Mutating a nanobody against an XRE-family transcriptional regulator

The target was a Rhizomicrobium transcriptional regulator with an XRE-family helix-turn-helix domain, possibly only part of the full protein: MSPKTANAIDTYVAGRLRSYRRQLGLSQADVAKKIGITFQQIQKYEAGINRVGAGRLFQIASLYAIPVQDFFPNGPVADDAAKRSAQTNEVAAFASSIDGLRLCEAFLGIKEAKQRRVILSLIEEIQQQGQRELVSDTV

The starting nanobody, numbered sequentially along its chain, was: EVQLVESGGGLVQPGGSLRLSCVGSGRSFRYYPVGWYRQAPGQEPEFLARILVDDDTFYADSVKGRFTISRDLAKSTVYLQMDYLKPEDTAVYYCNALPSSSGSLAWGQGTQVTVSS

The predicted pose of the binder on its target:
């Protein structure tokens, strides 16, 4: 078992961090200031010297408006890539749509768990009504 | 996919002002960082400004103090206000966004800005 396997993924993540930052025209200092760390920490992340923790990666992904999954390889095998691509396309298309973004923003604004559960139940009921209507169309 | 259309370019005298507009497709446009670049013939695009989703702004040193990037979410539009224009500001100006699906910048077609007497 090799402890160096994590370094290959960390190197890939580091490259994506640098690539997205450069595409956005932001300096390492700009990013560091925004997320509250030193530019040396950003520099080490992008060089692959320091591993990026999940919480830190989420902050950076949010800053760049890039899904966290886009910092990782798409998968090593064709079967996994095809499966992920089909499901990812459908979910990603909705999540990036106007309705998807509005839904997420509104839902996150609801702080009480009871209220969130009521909303989810309503969505599920409407979905079930749609399925019943599809079945009844064959009458 | 994000589609971007720039407008507002034209001919202006040195010292003058122009406001460029970048209209993005769909309401999801408000959820992308949007940037402005310019390109003179035979050169690489030069970064000018970026506005983040929280409306924080970043500028290249070459335009800081003269250019201002802003956003109108209701109109799905990002603006570049350019003041105290100089002949060296002559270029095609592009806006861009970084959509999640491609991992690459989506660019508009550009708008020409010419600063001359």
């Amino acid at each position: 078992m090799s402890p160096k396997t994590a370094n290959a993924i960390d190197t890939y993540v580091a490259g994506r961090l640098r690539s997205y930052r450069r595409q956005l025209g932001l300096s390492q200092a700009d990013v560091a200031k925004k997320i509250g760390i030193t530019f040396q920490q950003i520099q080490k992340y992008e060089a692959g010297i320091n591993r990026v923790g999940a919480g830190r990666l989420f902050q950076i992904a949010s800053l760049y408006a890039i899904p966290v999954q886009d910092f990782f390889p798409n998968g090593p095998v064709a079967d996994d890539a095809a499966k992920r691509s089909a499901q990812t396309n459908e979910v990603a298309a909705f999540a990036s749509s106007i309705d998807g973004l509005r839904l997420c923003e509104a839902f996150l604004g609801i702080k009480e768990a009871k209220q969130r559960r009521v909303i989810l139940s309503l969505i599920e009921e409407i979905q079930q009504q749609g399925q019943r209507e599809l079945v009844s169309d064959t009458v | 996919e994000v589609q971007l259309v720039e407008s507002g370019g034209g001919l202006v005298q040195p010292g003058g002002s122009l406001r460029l507009s970048c209209v993005g497709s769909g309401r999801s446009f408000r959820y992308y960082p949007v940037g402005w670049y310019r390109q003179a013939p035979g050169q690489e695009p030069e970064f000018l400004a970026r506005i983040l989703v929280d409306d924080d702004t970043f500028y290249a040193d070459s335009v800081k103090g003269r250019f201002t990037i802003s956003r109108d979410l209701a109109k799905s539009t990002v603006y570049l206000q350019m003041d105290y224009l100089k002949p060296e500001d002559t270029a095609v100006y592009y806006c861009n966004a970084l959509p999640s699906s491609s991992g690459s910048l989506a660019w508009g077609q550009g708008t020409q800005v010419t600063v001359s007497s």

All structures and binding outcomes here were computed, and none was checked by experiment.

The first variant put glutamate in place of the binder's Ser104, a CDR3 residue that grazed the target's Gln23. Relative to the incumbent, the best design so far, the predicted interaction was weaker. The variant had no reliable docked position, and so faint an original contact did not explain the loss.

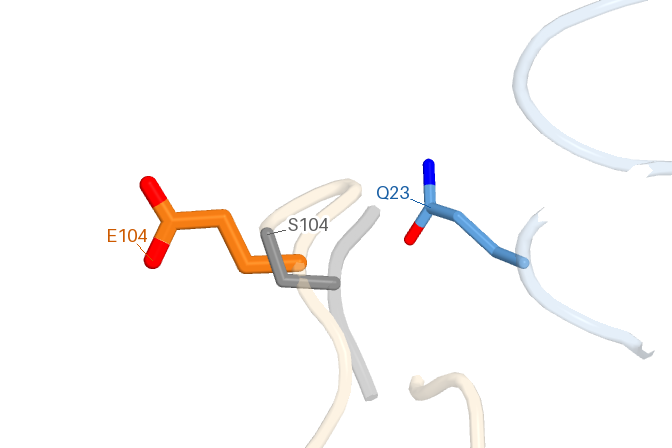
Glutamate in place of Ser104 near the target's Gln23, with the old side chain gray, the new one orange and target residues blue. These views use one predicted model apiece and draw its polar contacts as dashes; the text goes by what most predictions agree on, which may be fewer bonds.

The next variant had isoleucine in place of Asp54 in CDR2 and valine in place of Ser100 in CDR3. The aspartate had formed a salt bridge with the target's Lys34, and the serine had rested against its Pro67. Given both mutations, the binder was predicted to bind far worse. No dependable complex emerged. Losing the charge pair was a plausible cause, though neither mutation was tested alone.

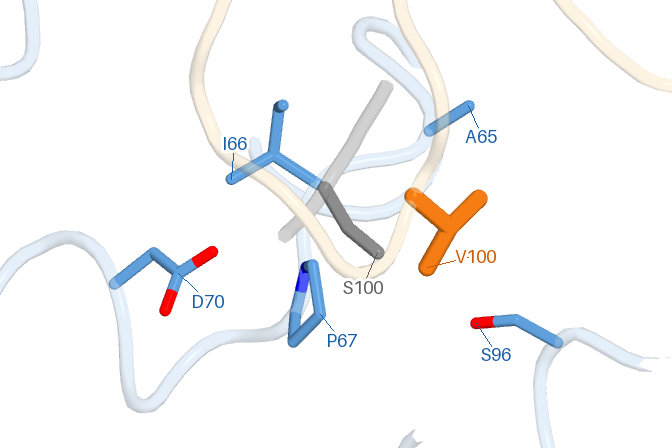
Valine in place of Ser100, with the target's Ala65, Ile66, Pro67 and Asp70.

Arginine was then tried in place of Ser100, the neighbor of the target's Pro67. Carrying it, the binder was expected to attach about as firmly as before. Arginine still lay against Pro67, while the binder's Gly103 and Leu105 lost their backbone hydrogen bonds to the target's Gln23. The longer side chain apparently brought no net benefit.

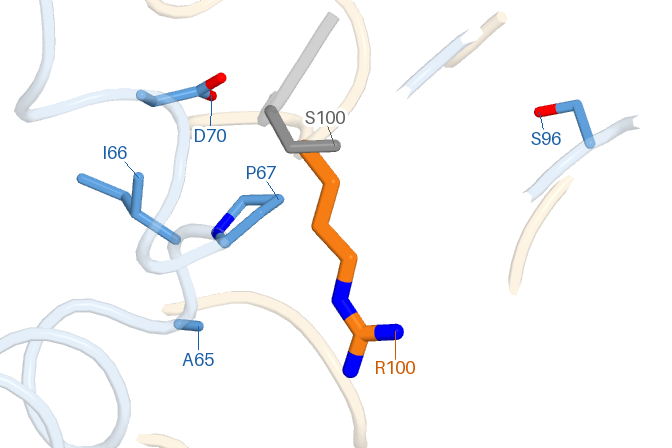
Arginine in place of Ser100, with the target's Ala65, Pro67 and Asp70.

Another variant put alanine in place of Pro33 in CDR1, which had packed against the target's Leu24, Tyr64 and Ala65. The predicted advantage went to the incumbent by a wide margin. The variant's placement was uncertain, perhaps because a lone methyl group covered too little of this hydrophobic patch.

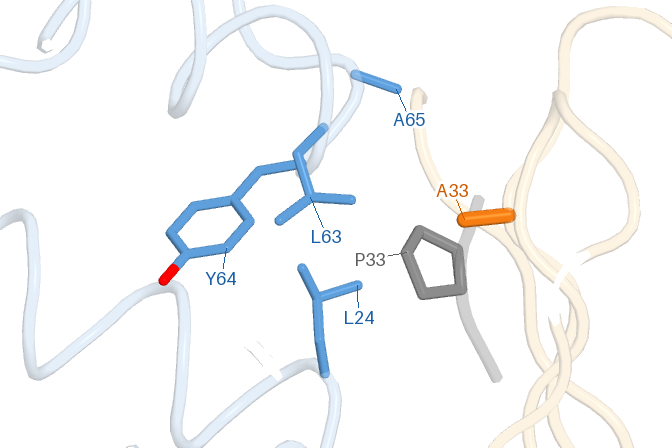
Alanine in place of Pro33, with the target's Leu24, Tyr64 and Ala65.

Next came aspartate in place of Leu105 in CDR3. The leucine had leaned on the target's Gln23 and hydrogen-bonded to it through its own backbone. With aspartate, the binder was expected to bind much less tightly, and it found no convincing pose. Aspartate has the same backbone groups, so the likelier problem was exchanging a nonpolar packing surface for a charge.

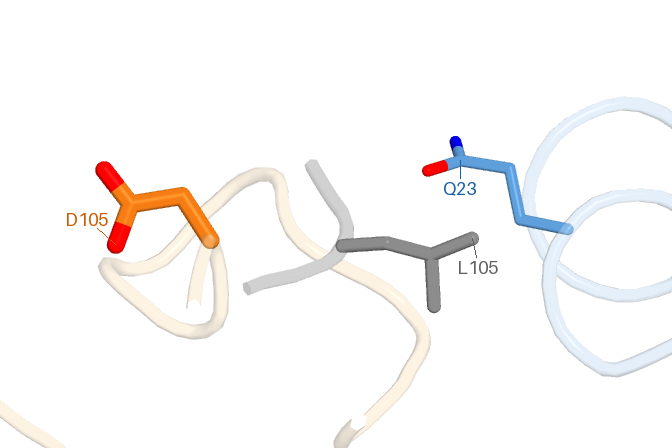
Aspartate in place of Leu105, with the target's Gln23.

One variant combined isoleucine in place of Ser28 in CDR1 with tyrosine in place of Leu105. The serine had brushed the target's Ile98 and Leu101, while the leucine had lain against its Gln23. Relative to the incumbent, the modelled interaction was far weaker, with no trustworthy binding geometry. An aromatic ring may have fitted poorly where leucine sat, but the isoleucine could also have been responsible.

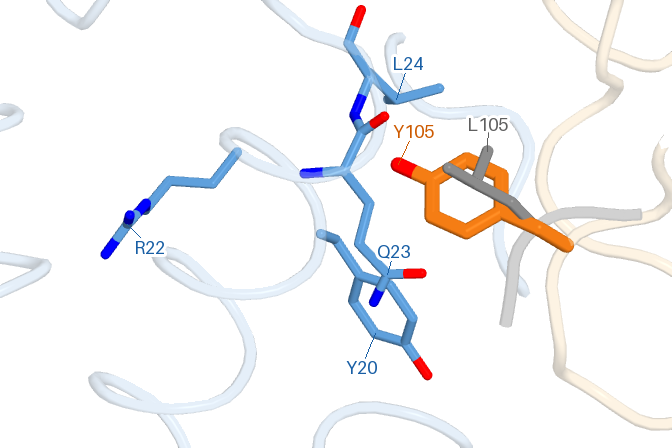
Tyrosine in place of Leu105, with the target's Tyr20, Gln23 and Leu24.

Isoleucine in place of Ser28, at the edge of the target's Ile98 and Leu101, was also paired with arginine in place of Asp54, the salt-bridge partner of its Lys34. Given this pair, the binder was predicted to bind far worse and could not be placed with confidence. Arginine would have faced a like charge in Lys34, a reasonable suspect, although the two effects could not be separated.

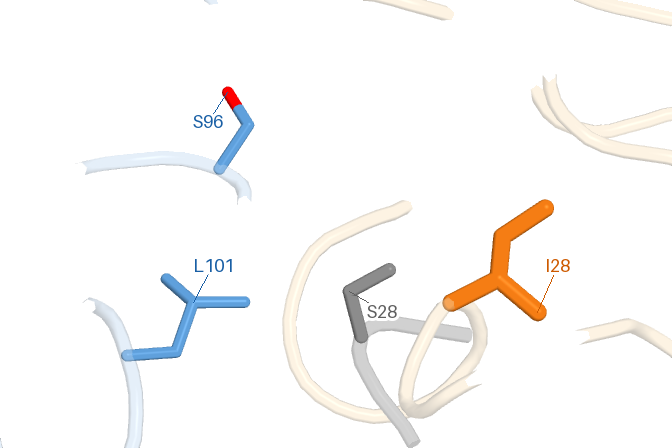
Isoleucine in place of Ser28, with the target's Ser96 and Leu101.

Two CDR2 mutations followed, glutamate in place of Arg50 and serine in place of Asp56. The arginine had packed on the target's Leu24 and hydrogen-bonded to the backbone of Gln23 and Leu24, and the aspartate had lain against its Lys34 in a salt bridge. Carrying both, the binder was expected to attach much less firmly. No clear pose resulted. Glutamate cannot normally donate hydrogen bonds as arginine does, and serine has no charge, so either could have contributed.

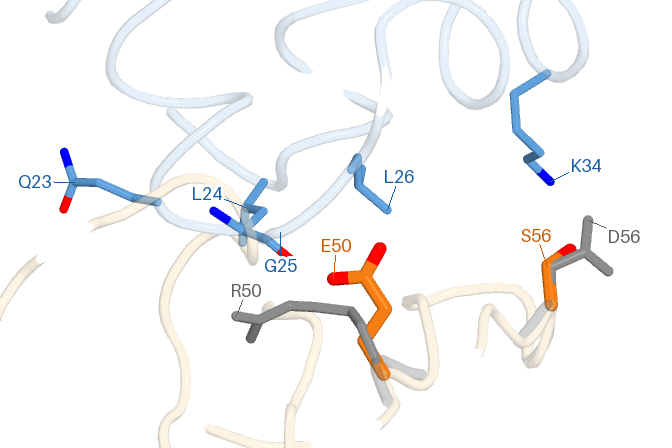
Glutamate in place of Arg50 and serine in place of Asp56, with the target's Gln23, Leu24 and Lys34.

The following variant put tyrosine in place of Phe58, a CDR2 residue nestled against the target's Leu26, Asp30 and Lys34. The prediction strongly favored the incumbent, and the variant lacked a reliable pose. Only a hydroxyl had been added, which suggested that the site had no room for it or could not satisfy its hydrogen bonding.

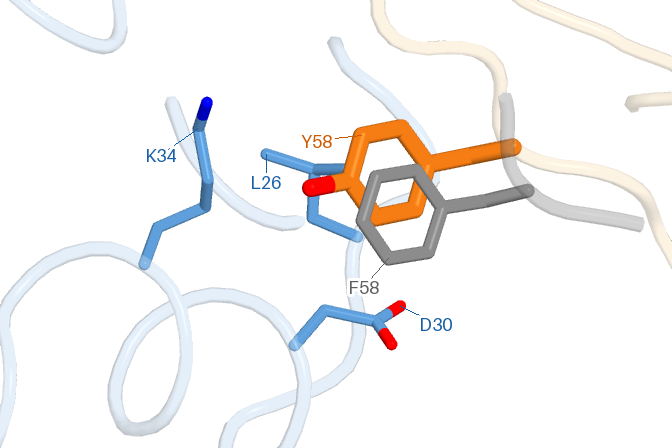
Tyrosine in place of Phe58, with the target's Leu26, Asp30 and Lys34.

Lysine was tried in place of Ser100, which sat against the target's Pro67. With it, the binder was expected to bind about as tightly. The lysine only skimmed the target's Ala65, Pro67 and Asp70, and the binder's Gly103 lost its backbone hydrogen bond to Gln23. A nearby acid was evidently not enough to produce a salt bridge.

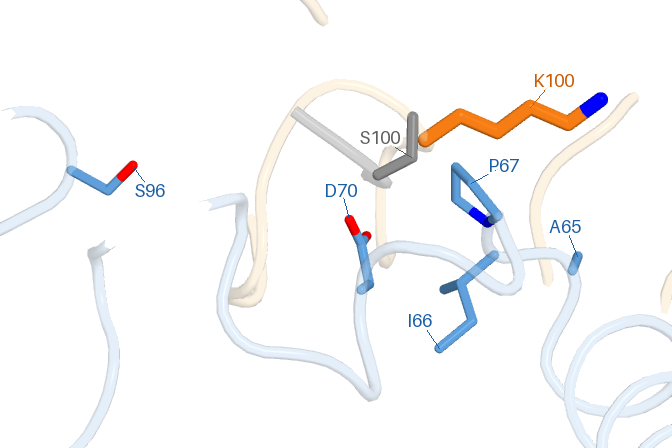
Lysine in place of Ser100, with the target's Ala65, Pro67 and Asp70.

Alanine in place of Ser100 removed the hydroxyl from that same neighbor of the target's Pro67. Relative to the incumbent, the predicted interaction was neither appreciably stronger nor weaker. Alanine kept the Pro67 contact, which probably needed little more than the first carbon of the side chain.

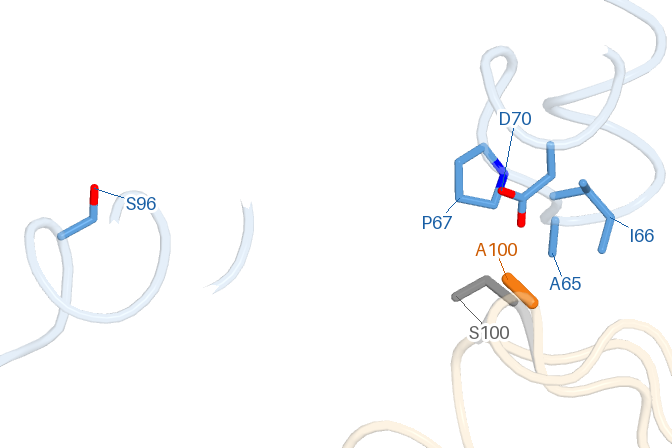
Alanine in place of Ser100, with the target's Ile66, Pro67 and Asp70.

One position along CDR3, glycine went in place of Ser101, which had made no consistent contact with the target. Given this mutation, the binder was predicted to bind far better, and the variant became the incumbent. The backbone of Gly101 now hydrogen-bonded to the target's Asp70. Glycine can adopt backbone angles that other residues disfavor, which may have let the loop turn toward the acid.

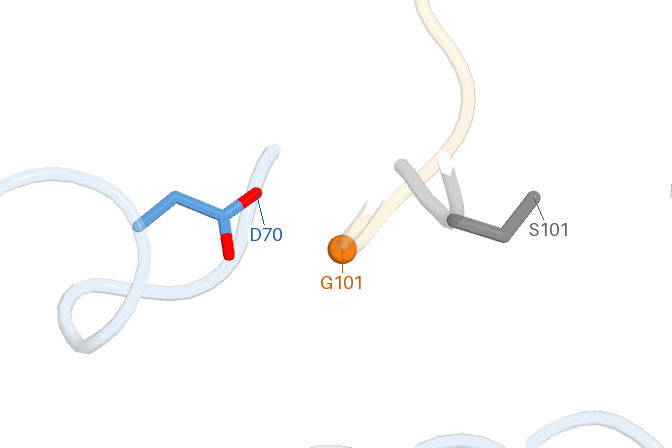
Glycine in place of Ser101, with the target's Asp70.

On that background came leucine in place of Pro33 and leucine in place of Val53 in CDR2. In this incumbent, the proline packed only on the target's Ala65, which the valine just grazed. Carrying both leucines, the binder was expected to attach more firmly, and it took over as incumbent. Leu33 reached the target's Leu24, Tyr64 and Ala65, and Leu53 settled against Ala65. Together they probably covered the hydrophobic patch more fully.

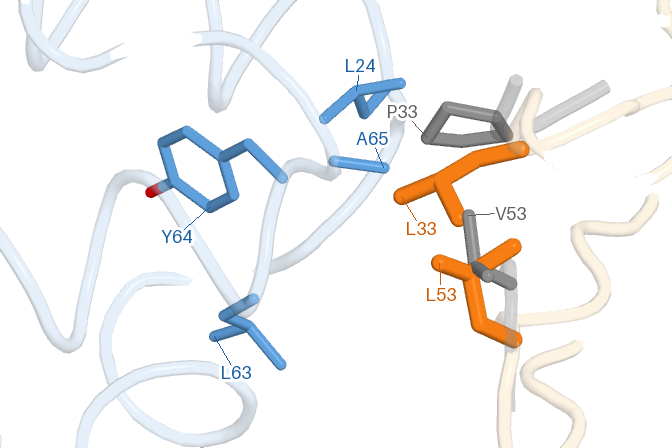
Leucines in place of Pro33 and Val53, with the target's Leu24, Tyr64 and Ala65.

The next variant put serine in place of Gly26, a CDR1 residue with no lasting target contact, and tyrosine in place of Gly101, whose backbone bonded to the target's Asp70. The incumbent held a large predicted advantage, and the variant's docking was uncertain. A bulky residue at 101 may have undone the loop shape glycine allowed, though an effect of Ser26 could not be excluded.

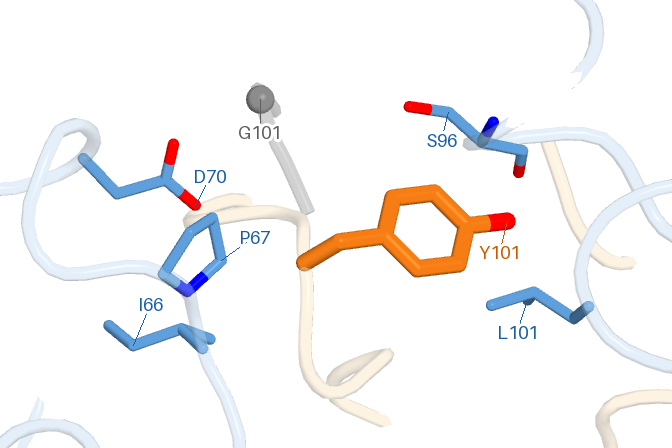
Tyrosine in place of Gly101, with the target's Pro67 and Asp70.

Proline was then restored in place of Leu33, which had spanned the target's Leu24, Tyr64 and Ala65, while Leu53 stayed. With proline, the binder was expected to bind less tightly. Its packing at this position shrank to Ala65 alone. This isolated a benefit of Leu33, probably its greater nonpolar reach, but left the value of Leu53 unsettled.

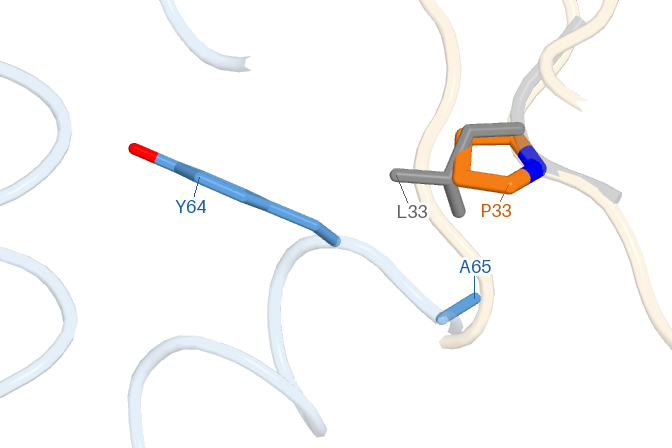
Proline in place of Leu33, with the target's Tyr64 and Ala65.

Another variant had glycine in place of Tyr31 in CDR1 and serine in place of Asp56. The tyrosine had hydrogen-bonded to the target's Glu105, and the aspartate had formed a salt bridge with its Lys34. Relative to the incumbent, the computed interaction was weaker. Gly31 made only slight contact with the target's Ala65, while Ser56 hydrogen-bonded to Lys34. Losing the Glu105 bond, giving up the charge pair, or both could have accounted for the decline.

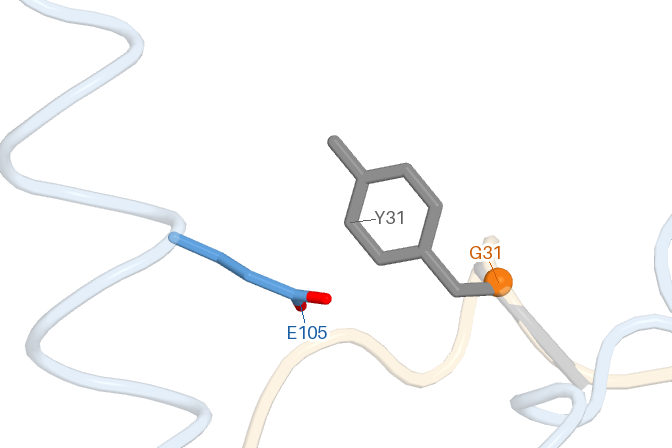
Glycine in place of Tyr31, with the target's Glu105.

In CDR3, aspartate in place of Leu98 was combined with asparagine in place of Ser100. The leucine had packed among the target's Tyr20, Leu24 and Ile66, and the serine against its Pro67. Given these mutations, the binder was predicted to bind far worse, with no credible pose. Since position 100 had tolerated varied side chains, a charge among hydrophobic residues at 98 was the likelier, though unproven, cause.

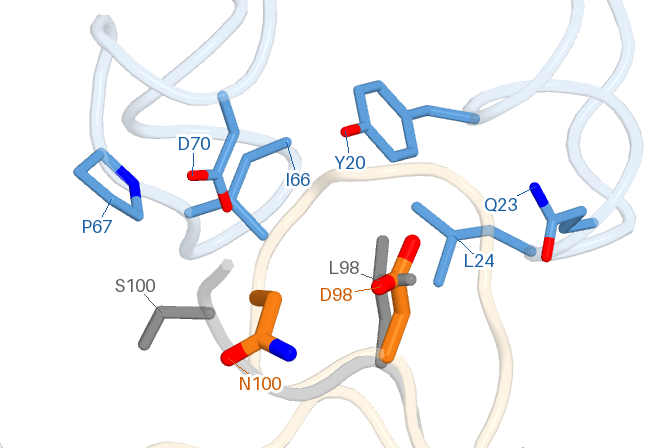
Aspartate in place of Leu98 and asparagine in place of Ser100, with the target's Tyr20, Leu24, Ile66 and Pro67.

Methionine was tried in place of Arg50, which had packed on the target's Leu24 and hydrogen-bonded to the backbone of Gln23 and Leu24. Carrying it, the binder was expected to attach much less firmly, and no reliable complex was obtained. Methionine offered length and nonpolar surface but no side-chain donor, suggesting that arginine's hydrogen bonds mattered.

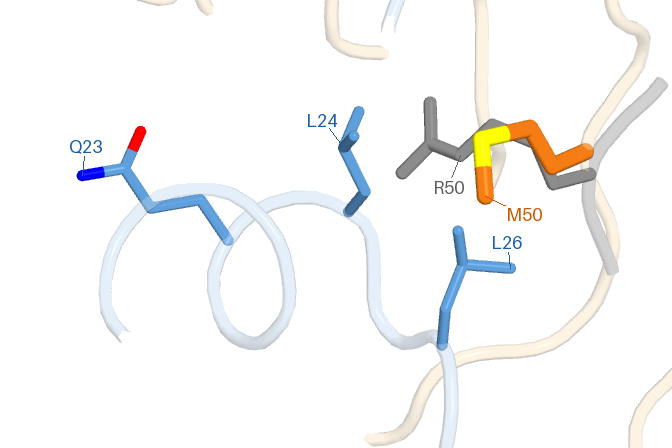
Methionine in place of Arg50, with the target's Gln23, Leu24 and Leu26.

The best design overall carried Leu33, Leu53 and Gly101. It had a confidently modelled interface and was predicted to bind far better than the starting nanobody. Its sequence was: EVQLVESGGGLVQPGGSLRLSCVGSGRSFRYYLVGWYRQAPGQEPEFLARILLDDDTFYADSVKGRFTISRDLAKSTVYLQMDYLKPEDTAVYYCNALPSGSGSLAWGQGTQVTVSS

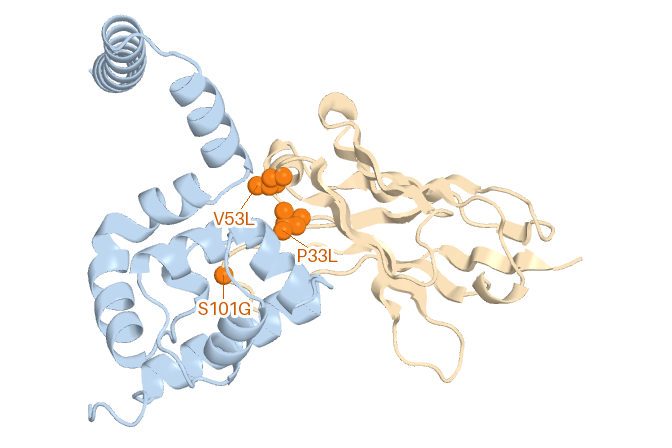
The final complex, with the target pale blue, the binder pale orange and the side chains that differ from the start as orange spheres.

The predictions favored a binder that covered the target's hydrophobic patch of Tyr20, Leu24, Tyr64, Ala65 and Ile66 with leucines at 33 and 98, with Leu53 alongside. They also favored hydrogen bonds around the target's Gln23 and Leu24, supplied by Arg50, the untested framework residue Tyr37, and the backbone of Gly103 and Leu105. Plain phenylalanine suited position 58, and glycine at 101, bonded to the target's Asp70, gave the largest predicted gain. Paired mutations more tentatively supported keeping aspartates at 54 and 56 for the target's Lys34, and Tyr31 for its Glu105.

The predictions disfavored shorter side chains at binder position 33, loss of the arginine at 50, a hydroxyl on the ring at 58, and acids at 104, 105 and probably 98. Position 100 accepted alanine, lysine or arginine, but none improved predicted binding.